The target was a bacterial MOSC domain-containing protein, with this sequence: MKQSKVYAVIQGKMAPGVITRDGFLGEDRRNLVDILTTDDGEARRLGYGHQDIARRMVELRDAGLSGLGEFLDVAPHFEVRVDSVRGKLPCPFGDPGIFQKTNTTVRNKRLGREVTYTDLHIHLIGSHGFYEGKGSPFRLEPAELAEVLEAEKGLV

The starting design was a minibinder of 92 residues: QRVGGLSREEYEQELRELELFIYQLYEESGDDKEDAKENAEKFAKFFAKLGVDEGYADEVLEEIDESEDPEEVIDRKIDEGLAEVYARLEAL

Here is the predicted structure of the unmutated complex.
């Protein structure tokens, strides 16, 4: 699909070395509009809103904050660790805000699985339905993320 | 409504400029006290425009002079200032 010049400029900021060392797209060579459309379709097919996923990410991060970089038990069956490194990142889409380099690792003991996500991921997913490019070391598959976090499904 | 004589729109514009300055600070700054003080003078001016207390700049500079870890002072003072600025914006 052709994409607008606006999306082409935004996608340019996602290249390695512009905002982050590795960029946001990894080996994904699709136009950004196709990445967004495909992931939106996947989330909708499964009954999830992007904001519902992002809200769940915030809930689990907030529950883990008092662990001070160590895993905390979070009812009913999660372990959560929140840690940060020095620095802050802007939104590649140009939204206001500056985001701490915070990592949240959530272990789902019922499923025997875990995911790690950043504060910038929360913003990108909630505001843009952007889960990064396929092959990015920071790529989050919508279905996998929603399942591991046990996100609530959107309104019917 | 206004904070420090600024409309909400003017406040958001100044805040965005501060945010971009902070991003660049973390990408470009070294760790020594001289760099830290220079950066502190710059971000303190942004915070003053956004209504943060006059004494903030002097406090940051004094803490840098007294610290063996100027990065910690910079990080903590930036986070404190941002928390105050975002709270002021939310009150608008």
């Amino acid at each position: 699909m052709k994409q607008s010049k606006v999306y082409a400029v935004i996608q340019g900021k996602m290249a390695p070395g512009v905002i982050t060392r590795d960029g946001f797209l990894g080996e994904d060579r699709r136009n950004l509009v196709d990445i967004l459309t495909t992931d939106d379709g996947e989330a909708r097919r499964l009954g999830y809103g992007h904001q519902d996923i992002a809200r769940r990410m915030v809930e689990l991060r907030d529950a883990g904050l008092s662990g001070l970089g160590e895993f905390l038990d979070v009812a009913p069956h999660f372990e959560v660790r929140v840690d940060s490194v020095r620095g802050k990142l802007p939104c590649p889409f140009g939204d206001p805000g500056i985001f701490q380099k915070t990592n949240t690792t959530v272990r789902n003991k019922r499923l025997g699985r875990e995911v790690t996500y950043t504060d910038l991921h929360i913003h990108l997913i909630g505001s843009h339905g952007f889960y990064e490019g396929k092959g990015s070391p920071f790529r989050l598959e919508p279905a996998e993320l929603a399942e591991v976090l046990e996100a609530e499904k959107g309104l019917v | 409504q206004r904070v420090g004589g600024l409309s909400r729109e003017e406040y958001e514009q100044e805040l965005r400029e501060l945010e971009l300055f902070i991003y660049q600070l973390y990408e470009e700054s070294g760790d020594d006290k001289e760099d830290a003080k220079e950066n502190a003078e710059k971000f303190a001016k942004f915070f003053a425009k956004l209504g943060v207390d006059e004494g903030y700049a002097d406090e940051v500079l004094e803490e840098i002079d007294e610290s063996e870890d100027p990065e910690e002072v910079i990080d903590r003072k930036i986070d404190e200032g941002l928390a105050e600025v975002y709270a002021r914006l939310e009150a608008l």

The site lay mostly on target loops, one around V18 and another running from R86 to I98. It offered positive charges at R86 and K88, nonpolar surface at L89, P90, P96 and I98, and exposed backbone for hydrogen bonding.

The binder met it with two helices. On helix 1, R16, E19 and Y23 hydrogen-bonded to the backbone of target D95, G97 and V18, respectively, while Y26 lay across target R86, G87 and K88. On helix 4, E71 and D75 formed salt bridges with target R86, and D79 with target K88.

Every structure here was modeled, and every binding outcome is a prediction rather than a measurement. Each mutant was built on, and compared with, the best design so far, which we'll call the template. Changes always refer to binder residues.

## Mutant 1

Y26S+D32E+E71D came out as a probable impairment of predicted binding, and a large one. Serine removed the ring that had covered target R86, G87 and K88, and aspartate shortened the reach of position 71 toward R86. D32, in a binder loop, had no steady contact. The mutant could not be placed reliably on the target, so either interface change could have been responsible. The starting design remained the template.

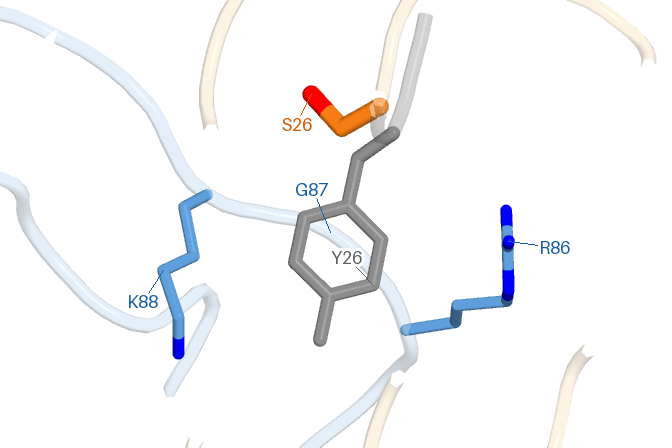
Y26S beside target R86, G87 and K88, with the old side chain in gray, the new one in orange and target residues in blue. Here and below, any dashes link polar atoms that lie close in one sampled model; the description keeps to bonds found in a majority of the models.

## Mutant 2

For this binder, E19K+Y23S+D79E was predicted to hinder binding severely. Lysine reversed the charge beside target G97 and I98, serine gave up the tyrosine's contact with target L89 and P90, and glutamate lengthened the acid paired with target K88. No dependable complex emerged, and the changes were dropped.

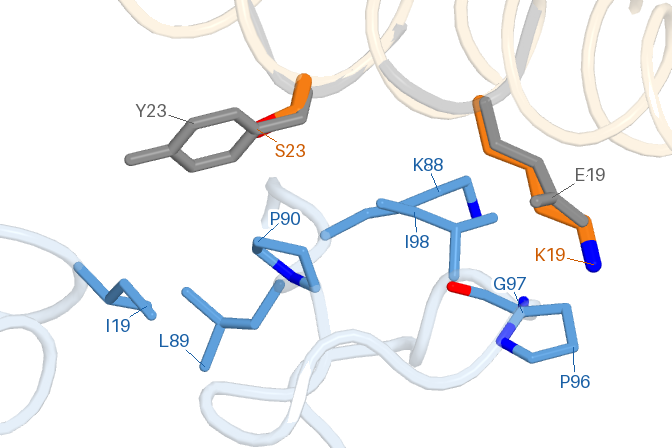
Y23S and E19K, overlaid on the earlier pose, near target I19, K88 to P90 and P96 to I98.

## Mutant 3

After R16V+D75A+D79P, the binder showed a large loss in predicted affinity relative to the template. Valine's side chain could not hydrogen-bond to target D95, and acids facing target R86 and K88 were gone. Proline may also have distorted helix 4, although there was no trustworthy bound structure to check this against. The template stayed.

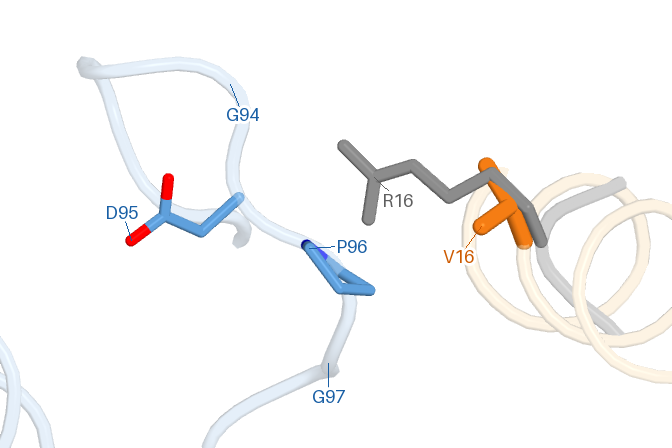
R16V, overlaid on the earlier pose, beside target G94 to G97.

## Mutant 4

According to the prediction, Y26L+I74K made the binder much worse at holding the target. Leucine kept position 26 hydrophobic but lacked the flat ring that can lie along a glycine-containing loop. Lysine put a positive charge where I74 had grazed target R86, possibly repelling it. The binding mode became uncertain, and neither change was kept.

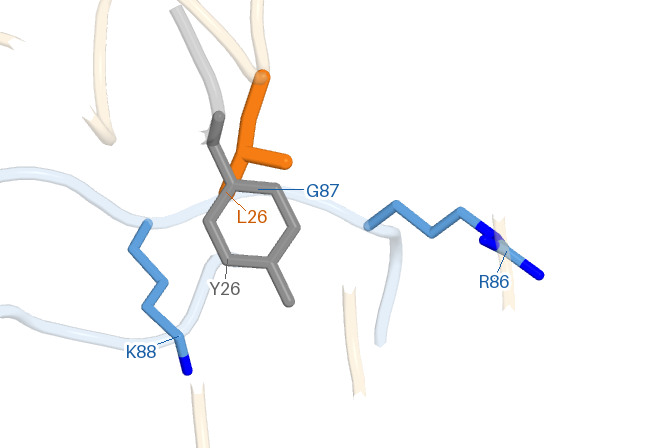
Y26L against target R86, G87 and K88.

## Mutant 5

For D79W+L82Q, the computed result was a large loss of binding relative to the template. Tryptophan removed the salt bridge to target K88, while glutamine put a polar group where leucine had brushed target K88 and I98. The lost charge pairing was a plausible cause, but the mutant had no well-defined placement and was discarded.

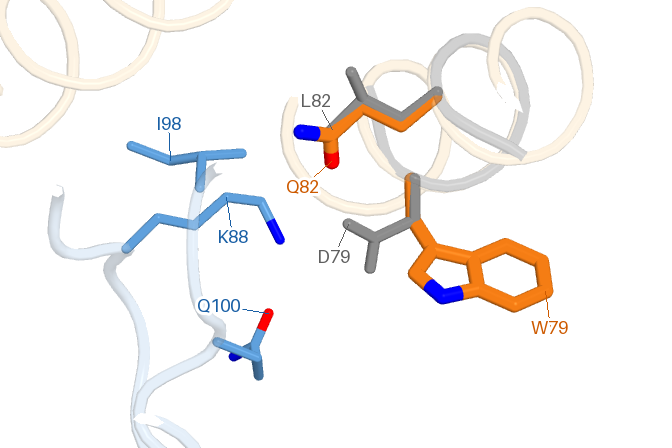
D79W and L82Q, overlaid on the earlier pose, near target K88, I98 and Q100.

## Mutant 6

Y23D+D75A was a probable major impairment in modeled binding. Aspartate brought a charge to the nonpolar patch at target L89 and P90, where shedding water would likely be costly, and alanine removed a salt bridge to target R86. No convincing complex formed, and the template stood.

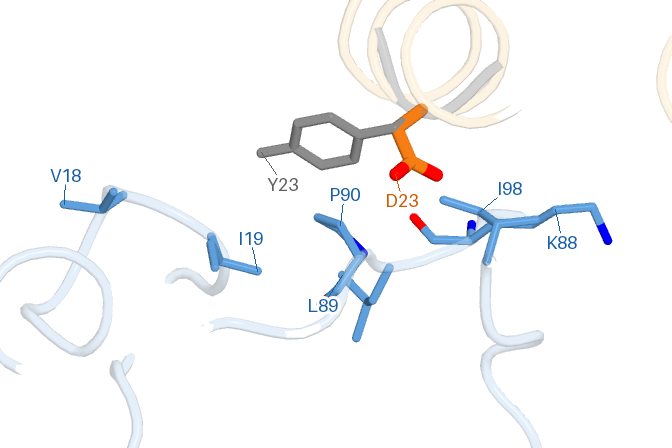
Y23D, overlaid on the earlier pose, near target V18, I19, K88 to P90 and I98.

## Mutant 7

Y26L+D79L+Y86T was expected to hinder binding greatly. The binder again lost both its ring over target G87 and its acid beside target K88, and threonine replaced a tyrosine lightly touching target G97 and I98. Leucines were apparently poor substitutes here, though no change was isolated and the docking was unreliable. Nothing was carried forward.

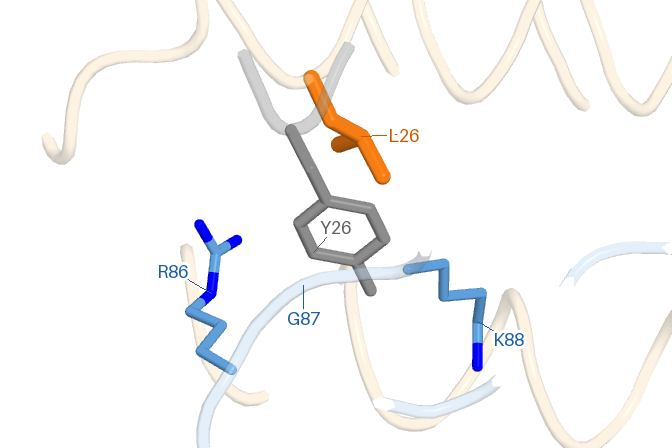
Y26L, overlaid on the earlier pose, beside target R86, G87 and K88.

## Mutant 8

After E19R+I22L+D79L, predicted affinity fell far below the template's. E19 had hydrogen-bonded to the backbone of target G97, and arginine, a donor, could hardly replace a carboxylate acceptor. I22L reshaped a marginal contact with target K88, while D79L removed the salt bridge to it. With no credible bound arrangement, this mutant was also set aside.

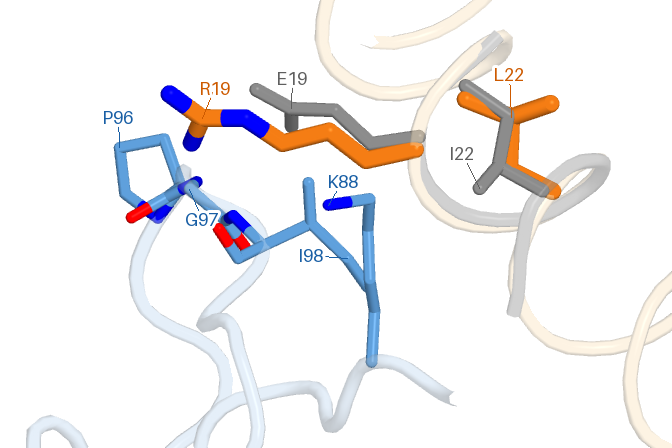
E19R and I22L, overlaid on the earlier pose, near target K88 and P96 to I98.

## Mutant 9

According to the prediction, E12L+R16Q made the binder better at holding the target. E12 had made no steady contact, whereas leucine rested against target P96, whose nonpolar ring suits a hydrophobic partner. One helical turn along, glutamine exchanged the arginine's hydrogen bond to the backbone of target D95 for one to G94. Either change, or both, could have supplied the gain. This mutant became the template.

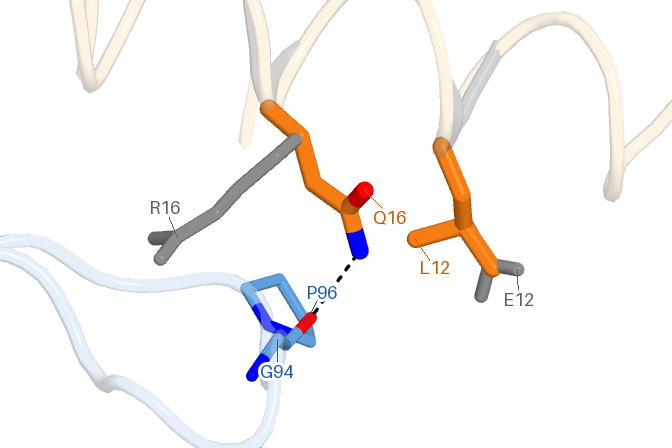
R16Q and E12L beside target G94 and P96, with the old binder overlaid on the new pose.

## Mutant 10

For Q16H+L82F, the computed binding result was near parity with the template. Histidine lost the hydrogen bond to target G94 and only skimmed target K13. Meanwhile, phenylalanine made fuller contact with target I98 than leucine had, and binder Y86 settled against target P96. Gains and losses may have canceled, and the template kept Q16 and L82.

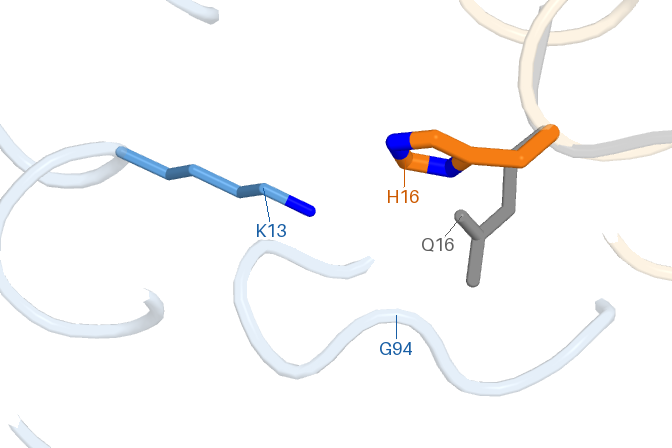
Q16H near target K13 and G94.

## Mutant 11

E19I+Y26L+I74W registered as a probable severe impairment of predicted binding. Isoleucine's side chain could not hydrogen-bond to target G97, leucine again replaced the ring over target R86 to K88, and tryptophan added bulk near R86. The bound geometry was too uncertain to say more, and the template was unchanged.

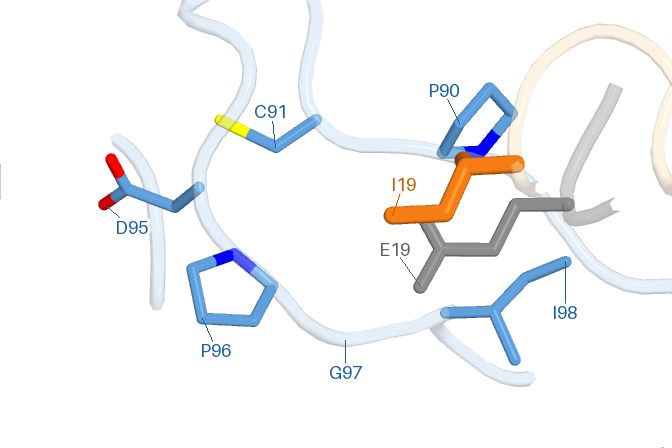
E19I among target P90, C91 and D95 to I98.

## Mutant 12

For this binder, E71W+D75W sharply hindered modeled binding. Both acids had lain against target R86 and paired with its charge. Tryptophan can stack on arginine, but here no reliable complex resulted. Because both changes faced the same residue, this discarded mutant suggested that R86 needed acidic partners, had little room for large rings, or both.

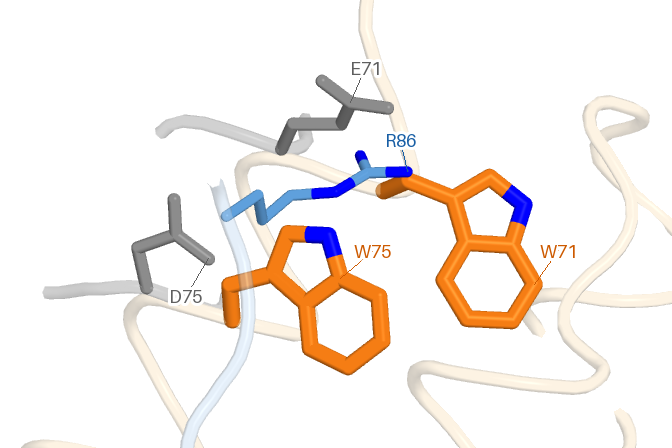
D75W and E71W around target R86.

## Mutant 13

After L20I+Y23A+Q24R, the binder showed a gain in predicted affinity over the template. In that template, Y23 had touched target I19, T20, L89 and P90 and hydrogen-bonded to the backbone of R21. Alanine kept only L89 and P90. Position 20 went from resting on target I19 to grazing V18, I19 and P90, and R24 just reached target G17 and V18, where glutamine had made no steady contact.

Those local contacts hardly explained a gain. Elsewhere, though, binder Q16, E19 and I78 picked up packing against target G94, P90 and K88, respectively, while E19 lost its packing against G97. Perhaps the smaller side chain let the helices seat differently, but alanine was never tested alone. All three changes entered the template.

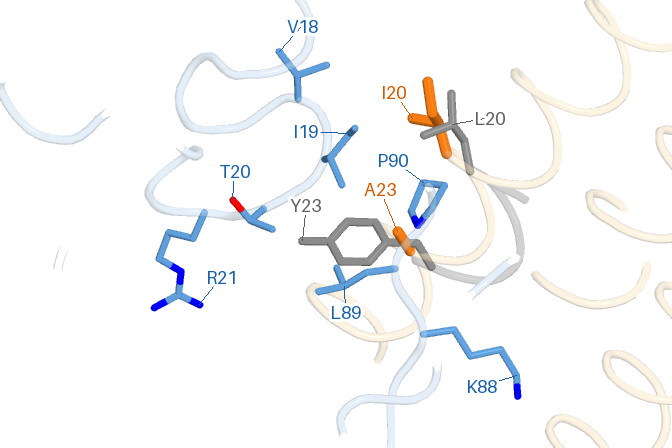
Y23A and L20I facing target V18 to R21 and K88 to P90.

## Mutant 14

By the prediction, A23E+D79Q left the binder far worse at holding the target. Glutamate put a charge against nonpolar target L89 and P90, and glutamine neutralized the partner of target K88. Both echoed earlier losing mutants, and again there was no dependable placement. The template retained A23 and D79.

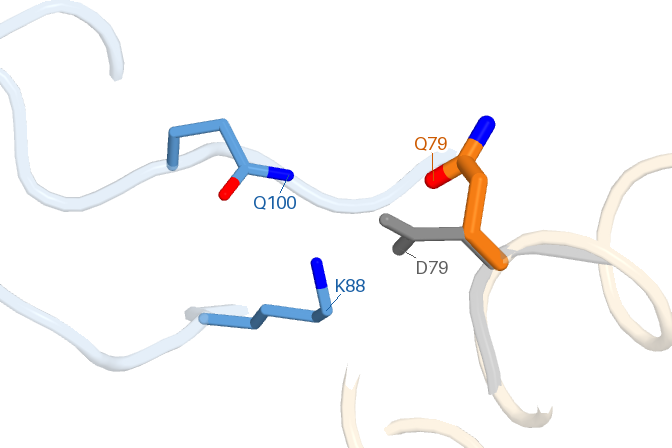
D79Q, overlaid on the earlier pose, near target K88 and Q100.

## Mutant 15

For Y11F+Q13E+G30I, predicted binding was about level with the template. Positions 11 and 13 made no steady contact before or after, and I30, in a loop, only brushed target R86. Binder Q16 left target G94 to hydrogen-bond with the backbone of C91, and A23 lost contact with target P90. The interface seemed to tolerate these shifts, but the changes were not adopted.

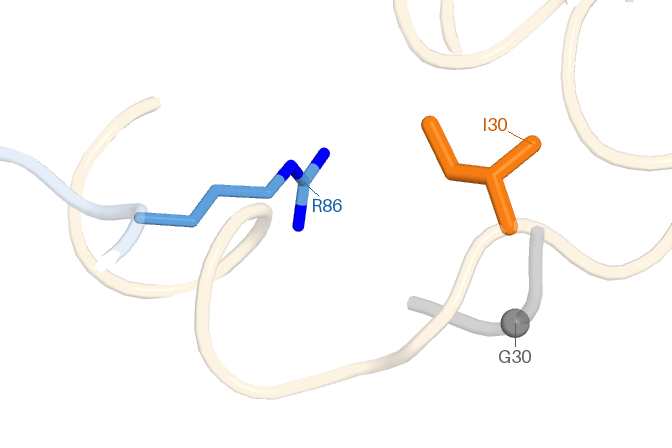
G30I near target R86.

## Mutant 16

L15F+E71D+D75Y amounted to a probable large impairment in computed binding. D71 kept its charge but no longer held target R86, presumably because it was too short. Y75 still touched R86 but could not form a salt bridge. Position 15 merely traded a glancing contact with target P96 for one with G97. Binder Q16 also let go of target G94, and A23 of P90, while L82 gained contact with target K88. The lost salt bridges were the likeliest explanation, and the template stayed.

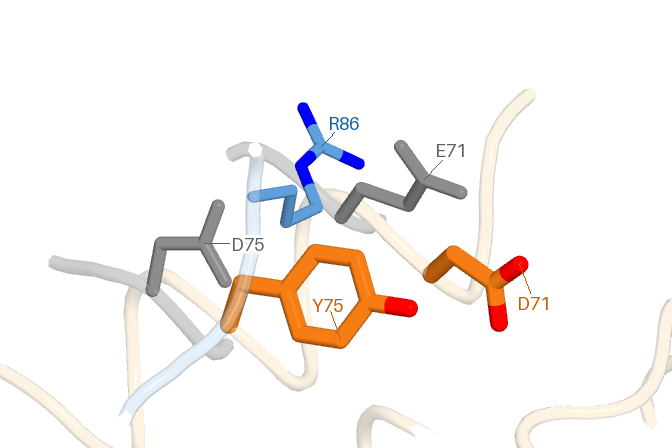
D75Y and E71D beside target R86.

## What this target wanted

The best design was mutant 13, carrying E12L+R16Q+L20I+Y23A+Q24R, and it was predicted to bind far better than the start. Its sequence was: QRVGGLSREEYLQELQELEIFIARLYEESGDDKEDAKENAEKFAKFFAKLGVDEGYADEVLEEIDESEDPEEVIDRKIDEGLAEVYARLEAL

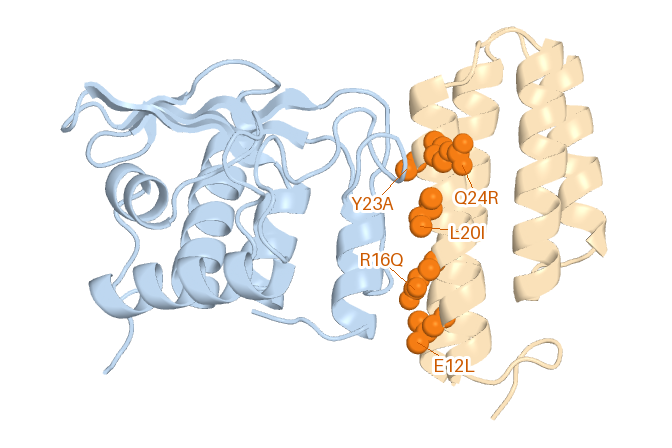
The final complex, with the target in pale blue, the binder in pale orange and side chains that differ from the start as orange spheres.

The predictions favored acids on helix 4 facing the target's positive charges: E71 and D75 for R86, and D79 for K88. On helix 1, they favored the ring of Y26 across target R86 to K88 and the carboxylate of E19 at the backbone of target G97. Every mutant that altered any of these fared far worse, although each carried several changes.

Around that core, they favored nonpolar packing: binder L12 and L89 on target P96, I22 and I78 along target K88, and I22 and L82 on target I98. A small alanine sufficed at binder position 23, against target L89 and P90. Polar contacts completed the modeled interface, with binder Q16 bonding to target K13 and G94, Y86 to the backbone of target I98, and E27 to target R21's backbone and K101's charge.

The predictions argued against shortening or replacing the acids around target R86, disturbing binder D79, trading Y26 for leucine or serine, putting a basic or hydrophobic residue at 19, or placing an acid at 23. The predicted gains came from reshaping helix 1 around positions 12 to 24 while leaving the core acids and Y26 intact.